A nanobody against ribosomal protein L7ae

The surface covered by this nanobody spanned a strand, the loop leading into it and a helix near the C terminus of the 50S ribosomal protein L7ae from Tumebacillus. All the structures and binding effects described here came from computation, and none should be taken as a laboratory result.

The target sequence: MNDGRIYNLLGLAMRAGALTAGNDACMSSVRSGKAALAVIASDTGGNAKKKYADKCKHYGVPLVELGTKDSLGHAVGKAQNAILVLTDRGFAHRILQLTGENIGGEAH

The starting nanobody: QVQLVESGGGLAQAGGSLRLSCAASGRDFSIGLMAWFRQPPGKEREFVAAGFEPLGITYYADSVKGRFTISRDNAKNTVYLQMNSLKPEDTAVYYCAASPLISSNIGKRLDYWGQGTQVTVSS

The two are predicted to dock like this:
């Protein structure tokens, strides 16, 4: 499992100006077409997840559920953060690629 | 109502090929995850292949890498699994699965599943 690589990429994207955090800014990026990928914490409330799922679908933005508010916050230099948006397609592609490596995770 | 309907299964000889199709209705999956899983006789369901859109990223289980290819026709809302160089151990019920949004790396199950199509590969 390479969750550390994902969190490092999130930190790099933040420093490169390719990442938006916070509810209003992320929603604006999704609506404006700037969002290449949205990332929502697994422990985000159900209503908020539904809101972002509906908006991301409407505006053609891929959405992944990843980590917790604590882990996403830490990766971008905050205490907590429920939602992130990648605005760079290169970062978005690499992060999405890494999240997909765990689809086949199997418990016997 | 979202429905996934698999087709294209059947009997094949070892070394042969089959192409599975999964037609989705009730929702557009042109953005999101579509995947194939299989359940061999007497075993738990296992991952086969997945595609993420719009970035075109694909993943394969090691056991099928180089032999199977996942692809999509978004105009038909359909995902395909081209299965080449079939082996008897590929015998399984193959399931199409989809999620409009991706929660793959945290152990979450996919939201929608088809009923499955039988693939049998004889020696």
């Amino acid at each position: 499992m390479n969750d550390g690589r994902i969190y490092n990429l999130l930190g790099l994207a933040m420093r490169a100006g390719a990442l938006t955090a916070g509810n209003d800014a992320c929603m604006s990026s999704v609506r404006s077409g700037k969002a290449a990928l949205a990332v929502i914490a697994s422990d985000t409330g159900g209503n908020a997840k539904k809101k972002y799922a509906d908006k991301c679908k409407h505006y053609g933005v891929p959405l992944v559920e990843l980590g917790t508010k604590d882990s996403l916050g830490h990766a971008v230099g905050k205490a907590q953060n429920a939602i992130l948006v990648l605005t760079d397609r290169g970062f978005a592609h690499r992060i999405l690629q890494l999240t997909g490596e765990n689809i086949g995770g199997e418990a016997h | 109502q979202v429905q996934l309907v698999e087709s294209g299964g059947g009997l094949a000889q070892a070394g042969g090929s089959l192409r599975l199709s999964c037609a989705a209705s009730g929702r557009d999956f042109s953005i999101g995850l579509m995947a194939w899983f299989r359940q061999p006789p007497g075993k738990e369901r296992e991952f086969v292949a997945a595609g993420f859109e719009p970035l075109g990223i694909t993943y394969y289980a090691d056991s099928v890498k180089g032999r199977f290819t996942i692809s999509r026709d978004n105009a038909k809302n359909t995902v395909y699994l081209q299965m080449n160089s079939l082996k008897p151990e590929d015998t399984a019920v193959y399931y199409c699965a989809a999620s409009p949004l991706i929660s793959s790396n945290i152990g979450k199950r996919l939201d929608y599943w088809g009923q499955g199509t039988q693939v049998t590969v004889s020696s």

Residues were numbered sequentially along each chain, without an antibody numbering scheme. At the start, the binder's CDR3 ran along target strand residues L63 to E65, CDR2 lay over the helix from A92 to E101, and CDR1 reached G60 and I103. Each step mutated the incumbent, the best design up to that point, and was compared with it.

Step 1. I31S, in CDR1, was predicted to bind more weakly. The isoleucine had rested against target G60, and the serine variant could not be placed reliably. Glycine leaves its backbone exposed for a neighbour to cover, and a small polar side chain probably covered it less well.

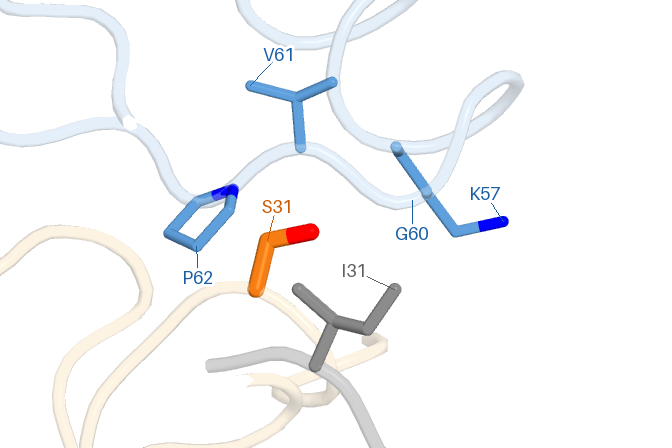
I31S near target G60 and P62, with the old side chain gray, the new one orange and target residues blue, as in all the close-ups. Only one of the repeated predictions is pictured each time, with dashes for its possible hydrogen bonds; only those that persist from model to model count as bonds in the text.

Step 2. L101R, in CDR3, came out behind in the prediction. The leucine had leaned on target L63, whereas the arginine variant found no dependable binding position. A charged group was plausibly a poor partner for that nonpolar side chain.

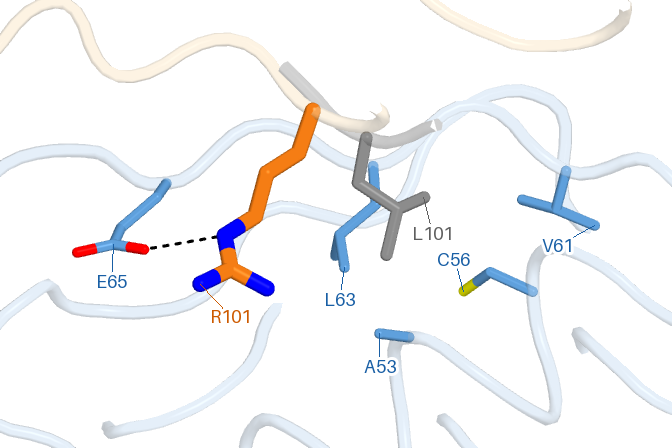
L101R with target A53, L63 and E65.

Step 3. R27S, in CDR1, scored below the incumbent. The arginine had stood near target K57, so removing a like charge might have been expected to help. Instead the placement became uncertain, a result the contacts did not explain.

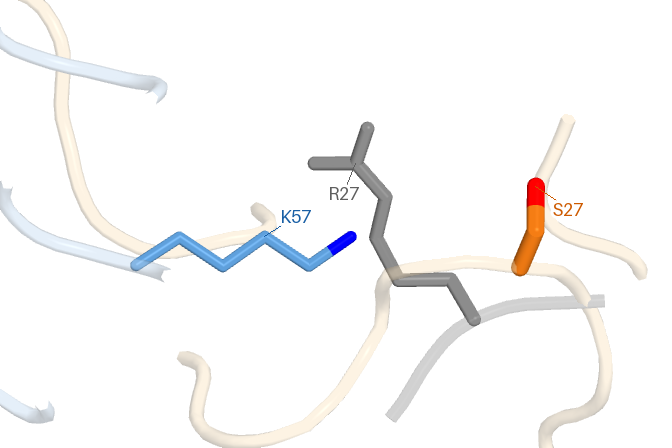
R27S near target K57, with the variant laid onto the earlier design's pose.

Step 4. L55Y in CDR2, together with I102V in CDR3, was predicted to bind more tightly. The leucine had touched target A92, H93 and L96. Tyrosine kept H93 and L96, reached R89 and hydrogen-bonded to the backbone of target A36, a fitting use for a ring with a polar tip. Valine kept the isoleucine's backbone pairing with target E65, though not its contacts with L63 and V64, and binder S104 gained a backbone hydrogen bond to target N102. Neither mutation could take sole credit, and both entered the incumbent.

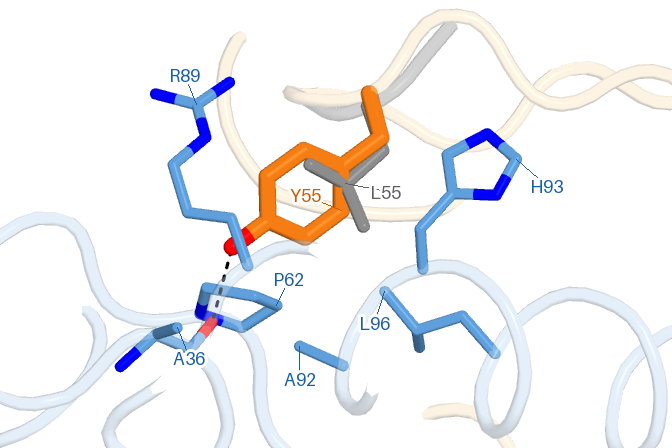
L55Y among target A36, R89, H93 and L96.

Step 5. D28S, in CDR1, came out far behind in the prediction. The aspartate had only grazed target K57, yet without it the binder had no convincing placement. Lost attraction to the lysine may have contributed, although so slight a contact hardly explained the size of the drop.

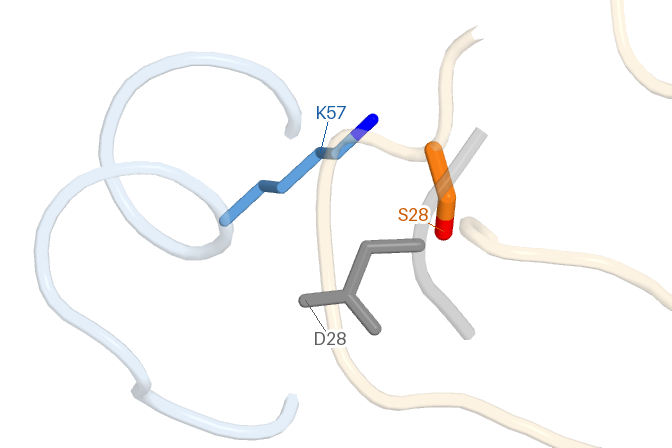
D28S near target K57, with the variant laid onto the earlier design's pose.

Step 6. R109N, in CDR3, scored about level with the incumbent and was not kept. The arginine had just brushed target A107, and the asparagine made no lasting contact. This position seemed to contribute little.

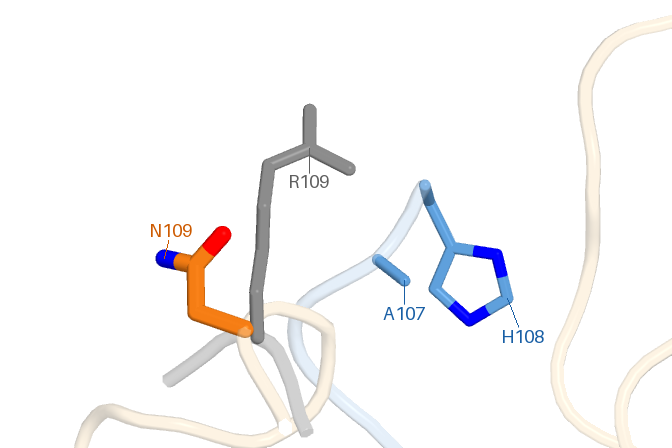
R109N beside target A107 and H108.

Step 7. R27Q in CDR1, with S104K in CDR3, was predicted to bind far more weakly. The arginine had been near target K57, while the serine had paired with the backbone of target E65, touched T99 and hydrogen-bonded through its own backbone to N102. The variant's position was unresolved. Lysine may have been too long for the serine's place, but replacing R27 had already hurt in step 3, so the blame could not be divided.

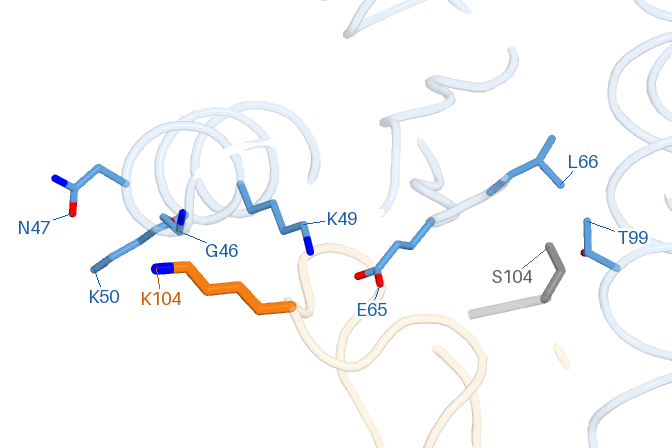
S104K with target E65, L66 and T99, the variant laid onto the earlier design's pose.

Step 8. L101I, in CDR3, came out ahead in the prediction and joined the incumbent. Leucine had been touching target L63, V64 and E65; isoleucine kept the first two and exchanged E65 for A53. Binder V102 also gained contact with target T99, and binder I106 with target N102. Isoleucine branches close to the backbone and favors extended conformations, which may have suited a loop running alongside a strand.

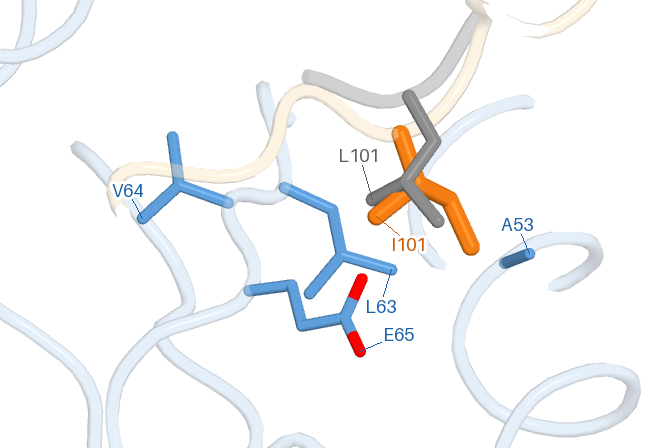
L101I against target A53, L63 and V64.

Step 9. N105W, in CDR3, scored far below the incumbent. The asparagine's hydrogen bond to target S42 gave way to tryptophan contacts with target L96 and T99, and the binder shifted. Binder F37 took over from F47 at target G104, while binder I101 lost target V64 and binder V102 lost target T99. The large ring apparently found room at the expense of the existing fit.

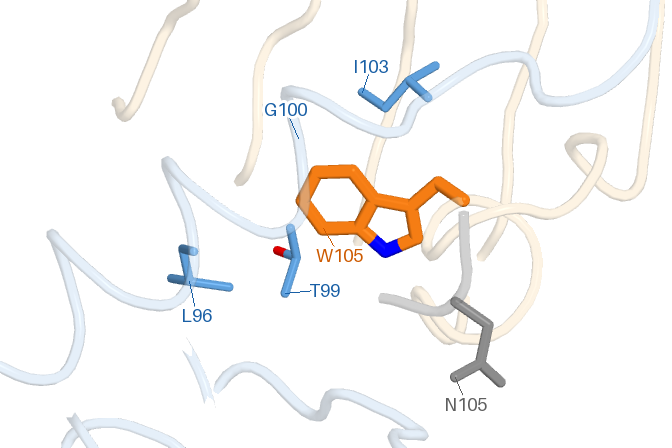
N105W with target L96 and T99, the old binder laid onto the new pose.

Step 10. Y59I in CDR2, with S104D in CDR3, was predicted to bind more weakly. Isoleucine touched target G100, as the tyrosine had. Aspartate kept the backbone pairing with target E65 and met L66, but lost the serine's side-chain hydrogen bond to the E65 backbone and its contacts with T99 and N102. It also brought a negative charge close to target D3. The binder moved, with its Y55 reaching target P62 and its N105 losing target S42. Repulsion was a plausible cause, though neither mutation was tested alone.

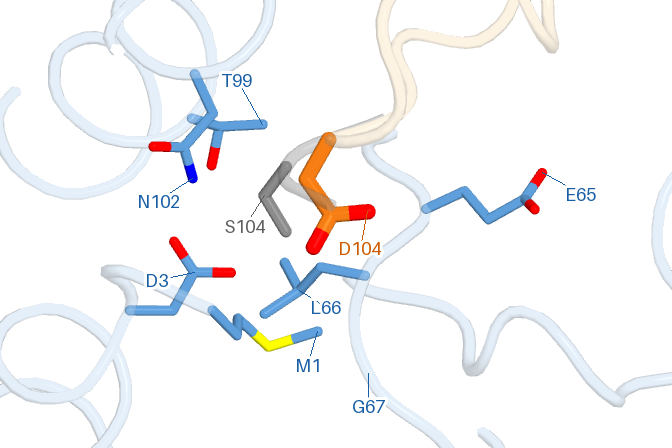
S104D near target D3, E65 and L66.

Step 11. I31S in CDR1, with N105R in CDR3, came out far behind in the prediction. The original residues had touched target G60 and hydrogen-bonded to target S42, respectively, and the variant had no trustworthy placement. I31S had already hurt an earlier incumbent, so the arginine's share remained unknown.

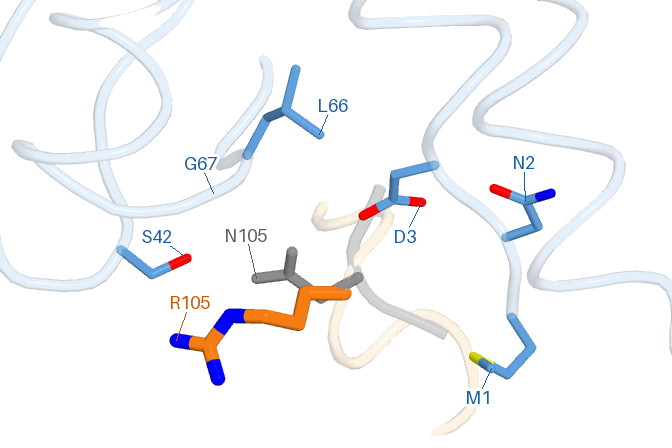
N105R near target D3, S42 and L66.

Step 12. L33E, in CDR1, was predicted to bind far more weakly. Leucine had lain against target I103, whereas glutamate made no consistent contact. Binder Y55 gained target A92, but CDR3 lost contacts with target V64 and N102, along with a salt bridge from binder K108 to target E65. A carboxylate was probably ill suited to covering an isoleucine, which offered nothing to replace the water around the charge.

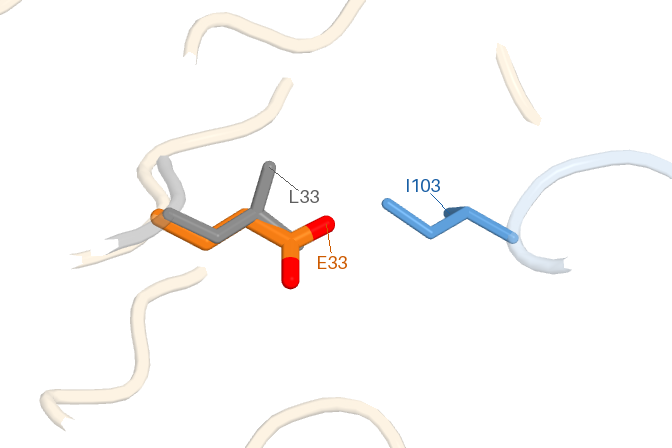
L33E beside target I103.

Step 13. V102D, in CDR3, scored far below the incumbent. In the incumbent, the valine touched target T99 and made backbone hydrogen bonds with target L63 and E65. With aspartate, the binder's position became unclear. Aspartate is a poor strand former and costly to bury, so it may have undermined a pairing that both isoleucine and valine had supported.

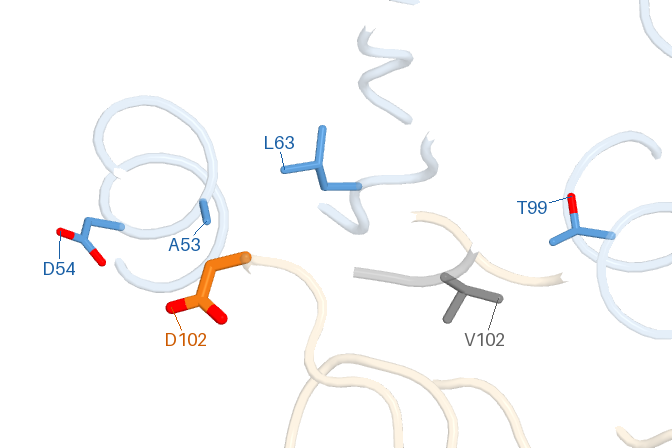
V102D with target L63 and T99, the variant laid onto the earlier design's pose.

Step 14. I106K, in CDR3, left predicted binding essentially unchanged, and the incumbent stayed. Isoleucine had touched target N102, and lysine touched target M1 instead. The even exchange suggested a position exposed enough to tolerate a charge.

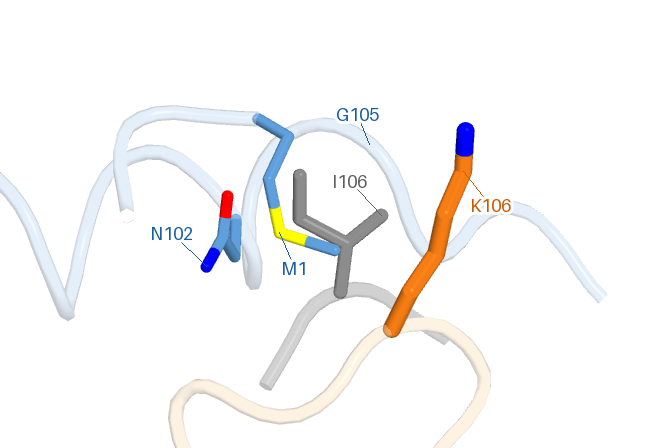
I106K near target M1 and N102.

Step 15. A50Y, in CDR2, came out about even in the prediction and was not carried forward. Alanine had scarcely reached target I103, while tyrosine lay against both G100 and I103. Binder D28 gained a salt bridge to target K57, and binder Y55 and S104 met target P62 and L66, respectively, but binder K108 lost its bridge to target E65. The gains and the loss may have cancelled.

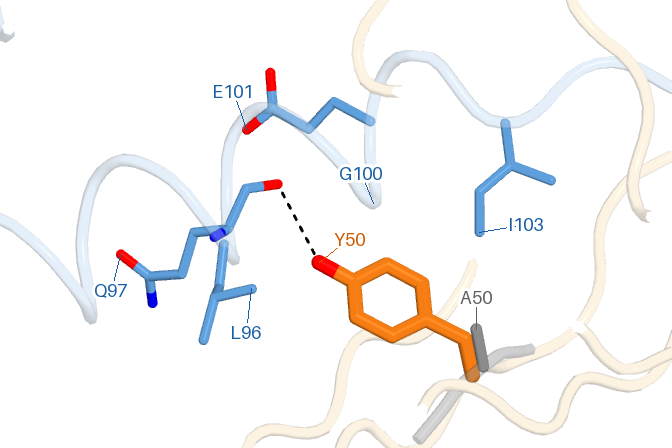
A50Y against target G100 and I103.

Step 16. I101N, in CDR3, was predicted to bind far more weakly. Where isoleucine had covered target A53, L63 and V64, asparagine only skimmed L63. The binder shifted, its Y55 settling against target A36, its S104 losing hydrogen bonds to target E65 and N102, and its I106 losing N102 as well. Taken with the arginine of step 2, this suggested that the patch needed a nonpolar partner.

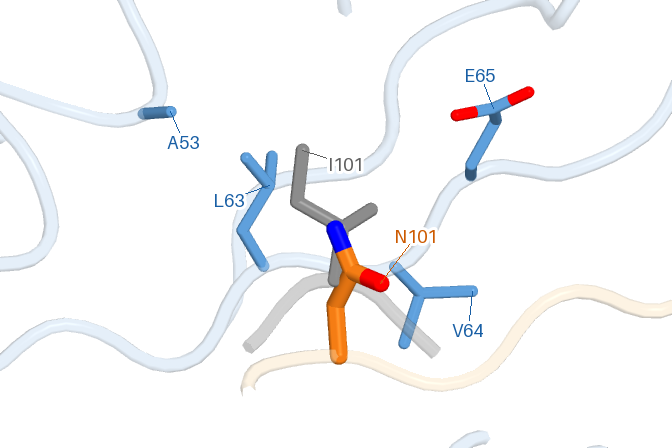
I101N with target A53, L63 and V64.

Step 17. F52L, in CDR2, scored above the incumbent and was kept. By this stage the phenylalanine was making only glancing contact with target L96, whereas leucine sat firmly against it. Binder I31 gained target P62, binder Y55 gained target A92, and binder Y59 regained a hydrogen bond to the backbone of target Q97. The smaller side chain may have let CDR2 settle more closely onto the helix.

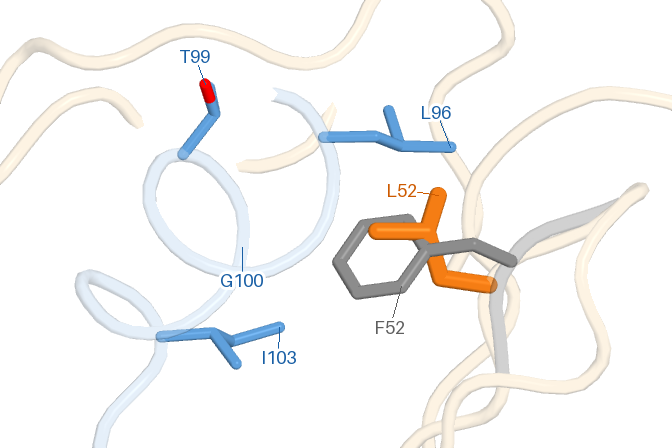
F52L with target L96, G100 and I103.

The overall best design carried F52L, L55Y, L101I and I102V. It came out far ahead of the starting nanobody in the prediction, with moderate confidence in its modelled interface.

Its sequence: QVQLVESGGGLAQAGGSLRLSCAASGRDFSIGLMAWFRQPPGKEREFVAAGLEPYGITYYADSVKGRFTISRDNAKNTVYLQMNSLKPEDTAVYYCAASPIVSSNIGKRLDYWGQGTQVTVSS

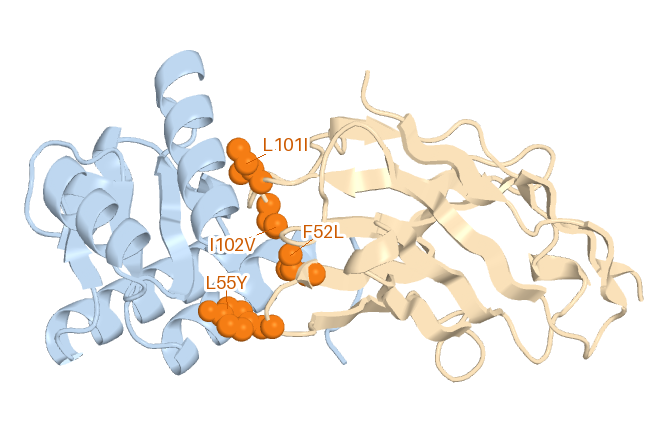
The whole final complex, with the target pale blue, the binder pale orange and the side chains that differ from the start as orange spheres.

What, then, did the predictions favor for this target? Along its strand, they favored branched nonpolar residues in CDR3: binder I101 over target A53, L63 and V64, and binder V102 pairing backbones with target L63 and E65. The small binder S104 continued that pairing. On the helix, they favored leucine at binder position 52 against target L96. Binder Y55 also covered the helix and bonded to the target A36 backbone, though it was only tested alongside I102V.

Target I103 called for nonpolar cover from binder L33, joined in the final model by F37, F47, A50 and L110. In CDR1, the predictions favored keeping I31 over target G60 and P62, D28 in its eventual salt bridge with target K57, and R27 for reasons that remained unclear. Binder positions 50, 106 and 109 tolerated the mutations tried, without benefit.

The things to avoid, by these predictions, were polar or charged replacements at binder positions 31, 33, 101 and 102, tryptophan at 105 and, less certainly, a charge at 104. The favored binder met this surface with backbone pairing and closely fitted nonpolar side chains, and added bulk was no guarantee of a better fit.